Interviewer: The target is a 2'-5' RNA ligase family protein from Actinomycetota: MSDERPLETFVTLVLEHSDAELAEAHRELYPERIAAHIPLSLTLLYPWLPAASVTESDLHTLRSFFAGRPALDFSLTRLSTFPGGVVYAVPEPDDELRATMRALWELYPECPPYGKPGNDPAPHATLGRLEGDYAITLEEAEKRVLGLLPVRCVIHEATLMEDYEVVDRCRVRATFPLGGAARAG

The starting design is a 63-residue minibinder: RSFGIEDRPYTRDELVDLTDAVLSEGGIREDRRRLFEHVDRLRQQPDDRDLTRAKRRLERALE

The two are predicted to dock like this:
């Protein structure tokens, strides 16, 4: 049996089914994230609750929250960077994405994004890192990806992911349908 | 075992690598505590899962 003890959770939008070639590019550019079983995605909240603290009431809260939000219709249109951090694809329009993210953060104020109170990260679909053993450059990412953009993403569910304490790996714990006609952003 | 975690600046990648080594190789509690203080103080950009995860692993190890 696995020694895999769950650590914590996060809430994301899985984008890998929106465009197969972009998903393949992500696997080539960001191999350590693929090794961790994290697909091309746009994260709404990381970290959420510790995995051991998630109750059925919490799952119901997320299900009700997302059922009250529209499905999302946006395109990944260009690349950008967080300096010293990651290369990412930019979603446009992002009005509903930002509204959904901020409403989720308000619902769980004990879980500030990336552990920093007052944080307000822009929505982004990460493609690779700028530093570390598998670092890429913005130029490398552009050569591989820019000709694939724009990529339209029509997203009908949010995904709860769970990671593990020792092994750097994740699994899907639950999905939550979004509750309406897709809305720009 | 002691990893000699000092009160000096470490890079982001050093902190991530040290966290994994200290936790997997049985670092003493003082190394875990000092490393947590470094990780907690480092301001982070969005999508820094590695450092956020390191912080949470160290928090759990210090309980």
């Amino acid at each position: 049996m696995s020694d895999e003890r769950p650590l914590e959770t996060f809430v994301t939008l899985v984008l890998e089914h929106s465009d197969a070639e972009l998903a393949e590019a992500h696997r080539e550019l960001y191999p350590e994230r693929i090794a961790a079983h994290i697909p091309l995605s746009l994260t709404l909240l990381y970290p959420w609750l510790p995995a051991a603290s998630v109750t059925e009431s919490d799952l119901h809260t997320l299900r009700s929250f997302f059922a009250g939000r529209p499905a999302l219709d946006f395109s990944l249109t260009r690349l950008s960077t967080f300096p010293g951090g990651v290369v990412y694809a930019v979603p446009e329009p992002d009005d509903e994405l930002r509204a959904t993210m901020r409403a989720l953060w308000e619902l769980y104020p004990e879980c500030p994004p990336y552990g920093k109170p007052g944080n307000d990260p822009a929505p982004h679909a990460t493609l690779g890192r700028l530093e570390g053993d598998y670092a890429i450059t913005l130029e490398e990412a552009e050569k591989r990806v820019l000709g694939l953009l724009p990529v339209r993403c029509v997203i009908h569910e949010a995904t709860l992911m769970e990671d593990y304490e020792v092994v750097d790996r994740c699994r899907v714990r639950a999905t939550f349908p979004l509750g309406g006609a897709a809305r720009a952003g | 075992r002691s990893f000699g975690i000092e009160d000096r600046p470490y890079t982001r990648d050093e902190l991530v690598d040290l966290t994994d080594a200290v936790l997997s190789e049985g670092g003493i509690r003082e190394d875990r505590r000092r490393l947590f203080e470094h990780v907690d103080r480092l301001r982070q950009q969005p999508d820094d899962r590695d450092l956020t995860r390191a912080k949470r692993r160290l928090e759990r190890a210090l309980e």

How does it sit?

Designer: Mainly on its third helix and the loop before it. In that loop, Pro46 rests against target Phe82 and Pro121, and Asp47 pairs with target Arg33. Along the helix, Arg49, Arg53, Arg56 and Arg60 form salt bridges with the target's Asp163, Asp168, Glu8 and Glu165. All structures and outcomes here come from computation, with nothing measured in an assay.

Interviewer: What happens with P46F/D47N/T52E in the binder?

Designer: Predicted affinity rises, and this mutant becomes the running best. Phe46 lies against target Pro83 and Gly84, with a backbone hydrogen bond to Lys116. Asn47 gives up target Arg33 and hydrogen-bonds to Lys116 and Asn119. Glu52 keeps threonine's contacts with target Tyr46 and Pro47 and adds Tyr114. Closer engagement of that target loop may explain the gain, though the substitutions share the credit.

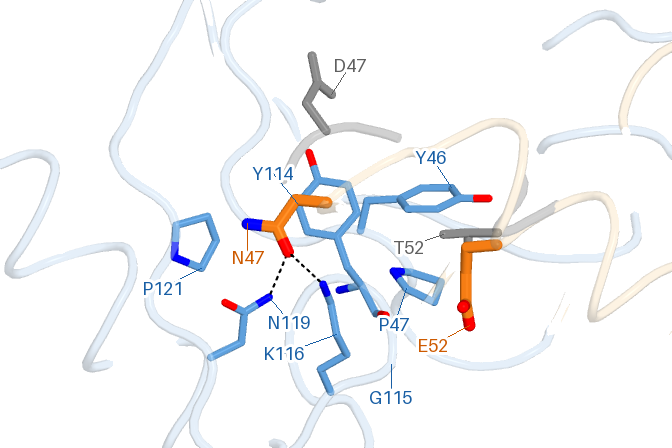
D47N and T52E near target Tyr46, Tyr114, Lys116 and Asn119, with the old binder laid onto the new pose, old side chains gray, new ones orange and target residues blue. In every panel, a dashed line is a polar contact in that particular model; the discussion ignores those that don't recur across predictions.

Interviewer: And N47Y/R49M/R56W on that design?

Designer: Predicted binding is greatly reduced, with no reliable pose to inspect. The mutant removes Asn47's hydrogen bonds and the salt bridges from Arg49 to target Asp163 and from Arg56 to target Glu8. These larger or greasier replacements probably cannot make up for so much polar pairing.

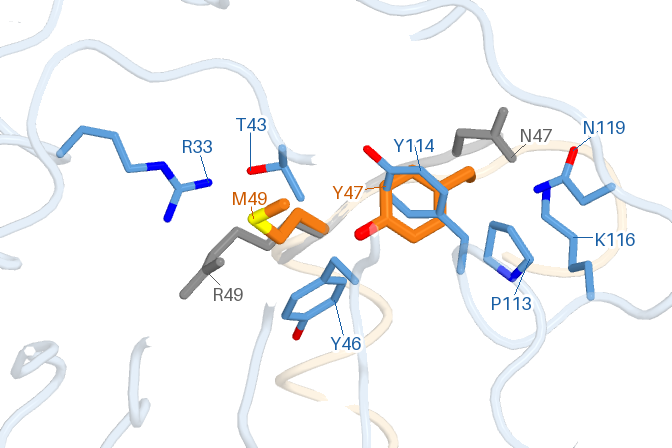
R49M and N47Y laid onto the earlier pose, near target Arg33, Tyr46, Lys116 and Asn119.

Interviewer: What about D13Y/R53Y/R56M?

Designer: It ranks far lower, and its placement is uncertain. Arg53 pairs with target Asp163 and hydrogen-bonds to the backbone of Tyr164 and Glu165, while Arg56 pairs with target Glu8. Neutralizing both plausibly outweighs any relief from removing Asp13's negative charge near target Glu131.

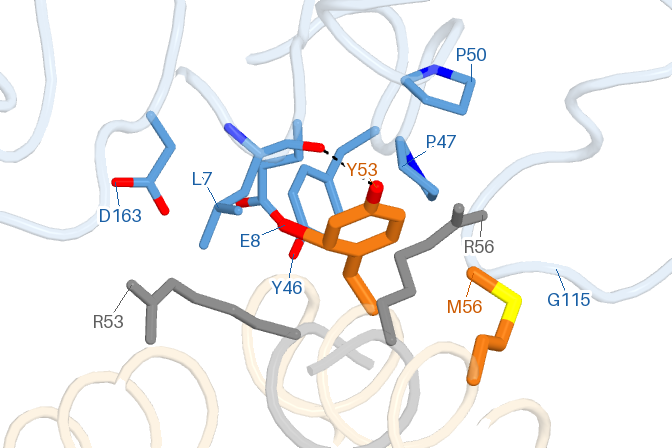
R53Y and R56M, with target Glu8, Pro47 and Asp163.

Interviewer: How does D13N/N47D fare?

Designer: It is a better predicted binder and takes over as the running best. Asn13 removes the like charge near target Glu131, packs against Gly85 and Arg129, and hydrogen-bonds to Arg129 and the Leu130 backbone. Position 47 returns to aspartate, now forming a salt bridge with target Lys116 while keeping the bond to Asn119. Both substitutions improve the charge match, so either could be responsible.

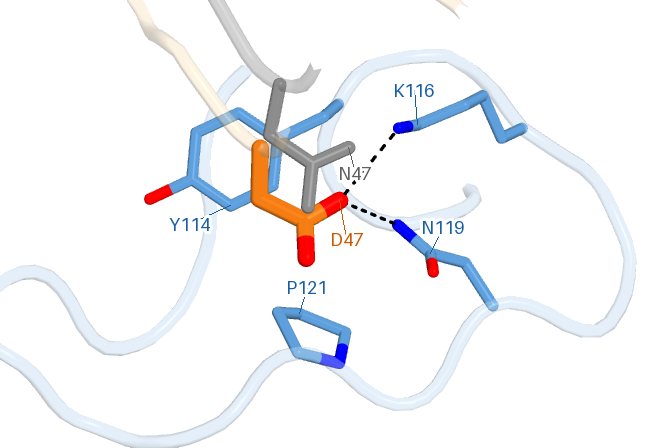
N47D beside target Tyr114, Lys116, Asn119 and Pro121.

Interviewer: What does Q44G/R49W/E52V do?

Designer: Predicted affinity falls sharply. Trp49 trades arginine's salt bridges for packing against target Phe10, Ile38 and Thr43, and Val52 still meets target Tyr46 and Tyr114. Position 44 only grazes the target either way, though glycine may loosen its helix. Binder Arg12 also loses its hold on target Tyr30 and Gly85. Perhaps the bulky tryptophan shifts the binder, but the contacts do not settle it.

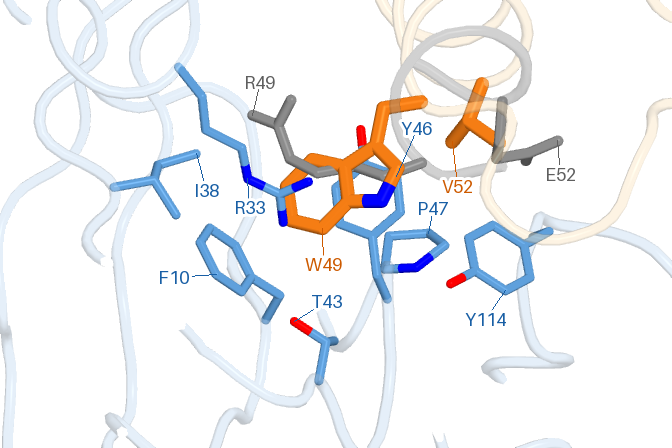
R49W and E52V among target Phe10, Ile38, Tyr46 and Tyr114.

Interviewer: And R12H/R57V/R60K?

Designer: That is a much poorer predicted binder, with no dependable pose. In the running best, Arg12 hydrogen-bonds to target Tyr30, Arg60 bridges to target Glu8 and Glu165, and Arg57 makes only slight contact. Histidine is shorter than arginine, and lysine offers fewer hydrogen-bond donors, so both ends of the interface may weaken.

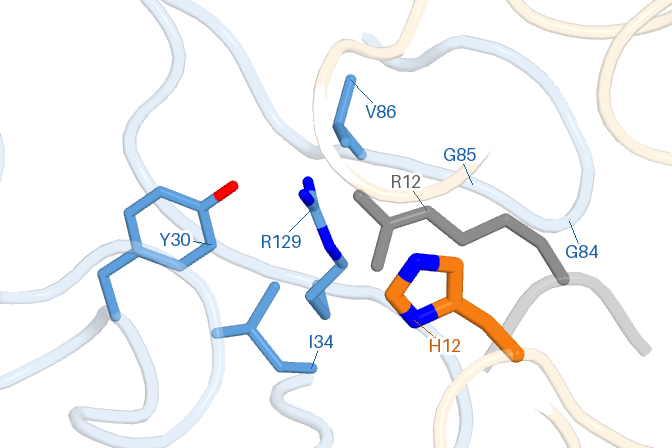
R12H near target Tyr30, Gly85 and Arg129.

Interviewer: What comes of F46V/D47Y?

Designer: Predicted binding is heavily reduced, and the model cannot place the mutant with confidence. Tyrosine cannot reproduce Asp47's salt bridge with target Lys116, and the short, branched valine may not reach target Phe82 as Phe46 does.

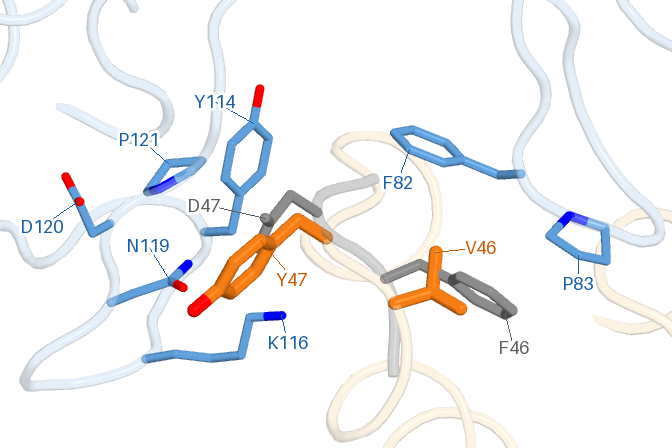
D47Y and F46V laid onto the earlier pose, by target Phe82, Tyr114 and Lys116.

Interviewer: How about R43K/D50V/E52T?

Designer: It ranks much lower. Lys43 preserves arginine's hydrogen bonds, but Val50 loses aspartate's bond to target Tyr30 and its salt bridge with Arg33. Thr52 no longer reaches target Tyr114, and binder Arg12 loses contacts too. I suspect position 50 most, since valine leaves those polar target groups without their partner.

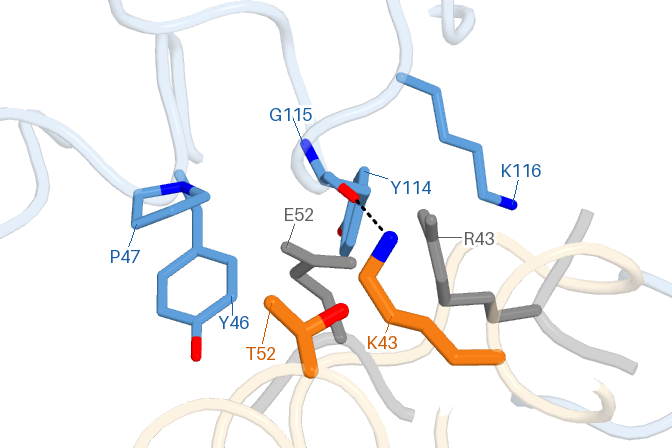
E52T and R43K with target Tyr46, Pro47, Tyr114 and Lys116.

Interviewer: What is predicted for N13S/R53Q/R56L?

Designer: A steep fall in predicted affinity, and no clear pose. Glutamine is polar but cannot replace Arg53's salt bridges with target Asp163 and Asp168, and leucine offers target Glu8 no charge. Serine may also be too short for Asn13's hydrogen bonds.

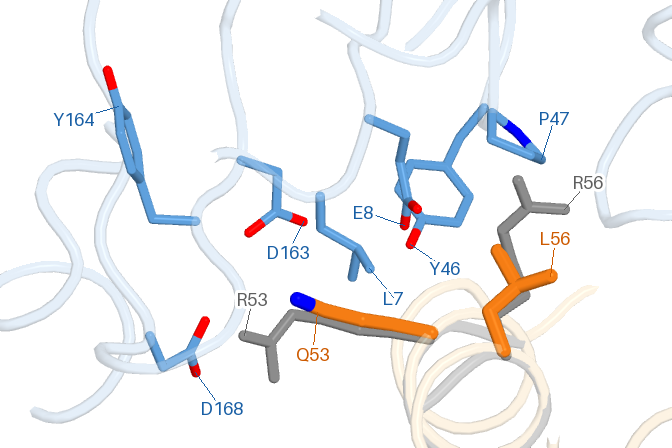
R53Q and R56L laid onto the earlier pose, facing target Glu8, Asp163 and Asp168.

Interviewer: And D47A/R49F?

Designer: The mutant is a far poorer predicted binder, without a trustworthy pose. Alanine removes Asp47's links to target Lys116 and Asn119, while phenylalanine removes Arg49's links to target Asp163 and Asp168. This pair alone cannot show which loss matters more.

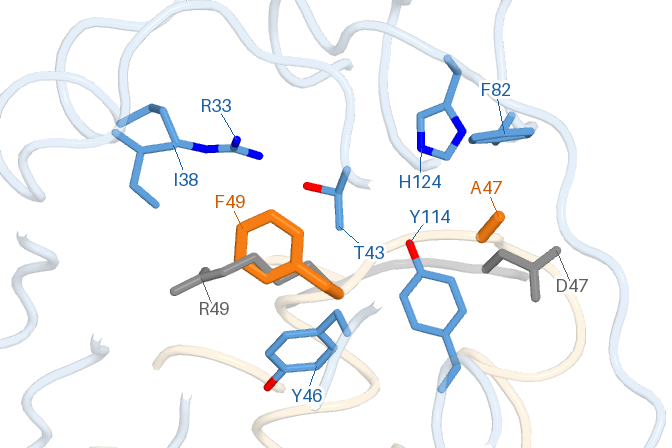
R49F and D47A near target Arg33, Tyr46, Phe82 and Tyr114.

Interviewer: What about R53E/R56K?

Designer: Predicted binding is strongly reduced, and the pose is unresolved. Glu53 would put a negative charge where arginine pairs with target Asp163 and Asp168, so repulsion is a likely cause. Lys56 keeps its charge, but its own effect cannot be separated out.

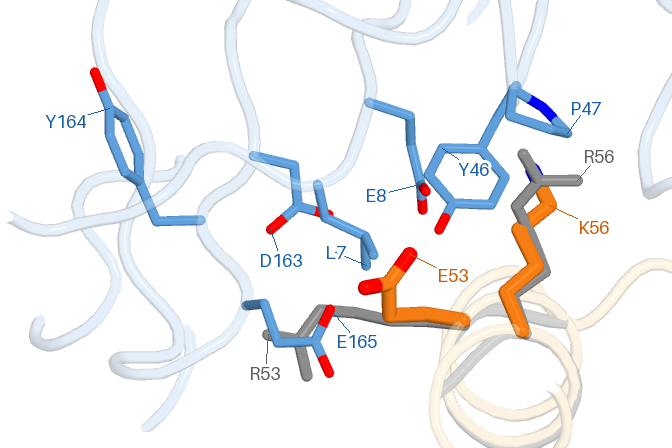
R53E and R56K laid onto the earlier pose, near target Glu8, Asp163 and Glu165.

Interviewer: How does R12L/R57L/R60K compare?

Designer: It ranks far below the running best. Leu12 loses the hydrogen bond to target Tyr30, though it gains a backbone bond with Gly84. Neither Leu57 nor Lys60 holds a lasting contact, so Arg60's salt bridges with target Glu8 and Glu165 disappear. Positive charge alone seems insufficient at position 60.

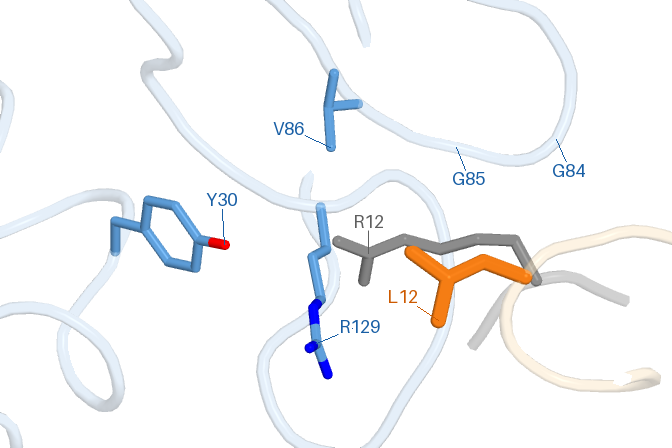
R12L beside target Tyr30, Gly84 and Gly85.

Interviewer: And D17L/Q44F/D48E?

Designer: Predicted affinity falls a long way, and no convincing pose emerges. Leucine removes Asp17's salt bridge with target Arg129, which may be the cost. Gln44 and Asp48 only brush the target, so their contacts explain little.

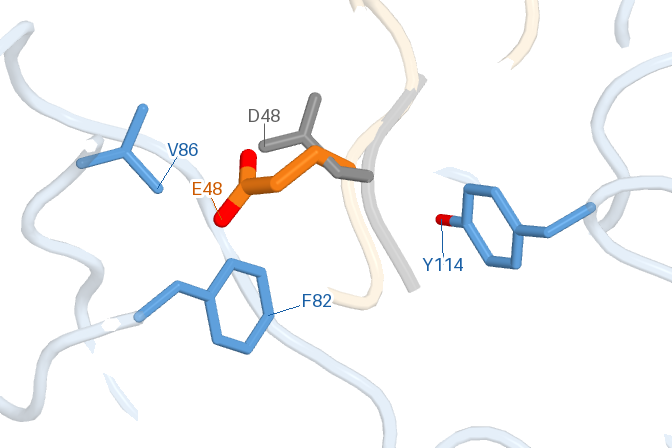
D48E laid onto the earlier pose, near target Phe82, Val86 and Tyr114.

Interviewer: What happens with R12K/D48F/R53N?

Designer: It is a much poorer predicted binder whose position is left in doubt. Asparagine lacks the length and charge behind Arg53's hold on target Asp163 and Asp168. Lys12 may miss target Tyr30, and Phe48 could crowd the loop.

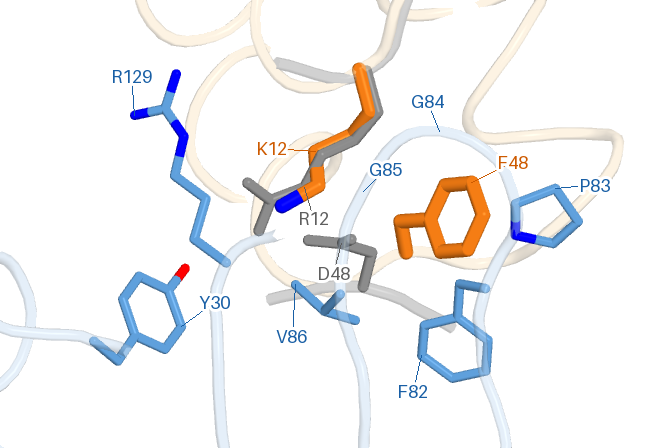
R12K and D48F laid onto the earlier pose, with target Tyr30, Phe82 and Arg129.

Interviewer: What about R32L/F46L/R49F?

Designer: Predicted binding is improved, making this the running best. Phe49 packs against target Phe10 and Tyr46, giving up arginine's salt bridges but also its like charge near target Arg33. Leu46 keeps target Phe82 and the backbone bond to Lys116, and position 32 stays clear of the target. An aromatic ring plausibly suits the patch at 49. Since R49F is tolerated here, the earlier D47A/R49F loss points toward the alanine, although the backgrounds differ.

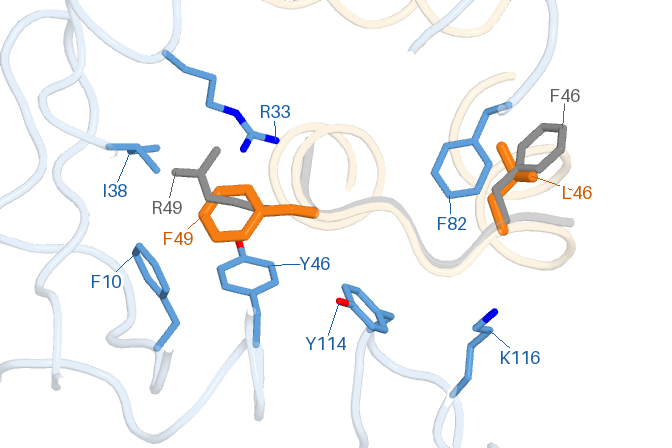
R49F and F46L among target Phe10, Arg33, Tyr46 and Phe82.

Interviewer: And N13I/F49Y/R53W on that one?

Designer: It ranks far lower, with no credible pose. Isoleucine cannot make Asn13's side-chain hydrogen bonds to the target backbone at Gly85 and Leu130. Tryptophan removes Arg53's salt bridge with target Asp163. Tyr49 adds only a hydroxyl, and its effect is masked by the others.

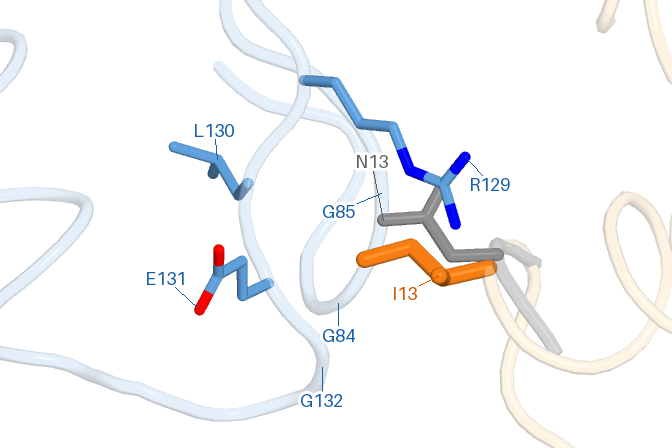
N13I laid onto the earlier pose, near target Gly85, Arg129 and Leu130.

Interviewer: How does N13W/D47L/E52V fare?

Designer: Predicted affinity falls markedly. Trp13 loses asparagine's hydrogen bonds and touches only target Gly132. Leu47 still lies against target Tyr114 but loses Lys116, Asn119 and His124. Val52 keeps its packing, while binder Asp17 loses target Arg129. Hydrophobic contact seems a poor exchange for these polar links.

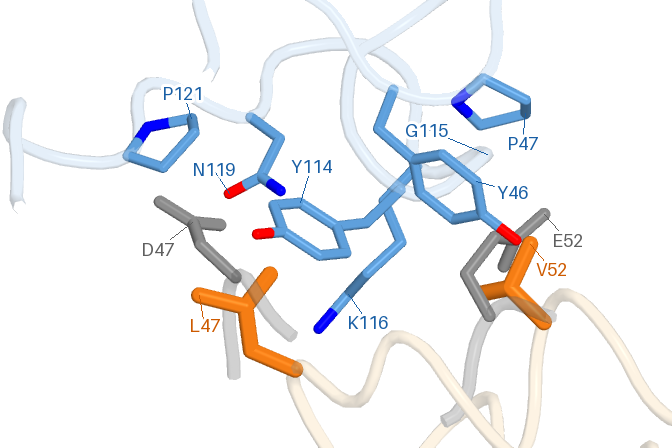
D47L and E52V with target Tyr46, Tyr114, Lys116 and Asn119.

Interviewer: Which design is best overall?

Designer: The one from R32L/F46L/R49F. It differs from the start by D13N/R32L/P46L/R49F/T52E, ranks far higher, and has a confidently predicted interface.

Its sequence is: RSFGIEDRPYTRNELVDLTDAVLSEGGIREDLRRLFEHVDRLRQQLDDFDLERAKRRLERALE

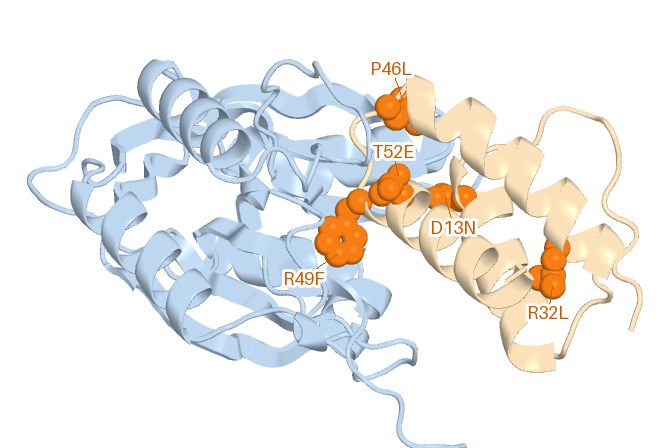
The final complex, with the target pale blue, the binder pale orange and side chains that differ from the start as orange spheres.

Interviewer: So what does this target want from a binder?

Designer: The predictions favor a small hydrophobic center surrounded by matched polar groups. In the center, they favor leucine or phenylalanine at binder position 46 against target Phe82, and phenylalanine at 49 against target Phe10 and Tyr46. Nearby, Asp47 engages target Lys116 and Asn119, Asp50 meets target Tyr30 and Arg33, and Glu52 reaches target Tyr114.

Along the third helix, they favor arginines at 53, 56 and 60, facing target Asp163, Glu8 and Glu165. On the first helix, they favor Arg12, a neutral Asn13 bonding to the target backbone, and Asp17 opposite target Arg129.

They disfavor hydrophobic residues at 13, 47 and 50, tryptophan at 49, and replacing those arginines, even with lysine where that is tried. Every mutant carries several substitutions, so these preferences are inferred from combinations, and whether any design really binds remains unknown.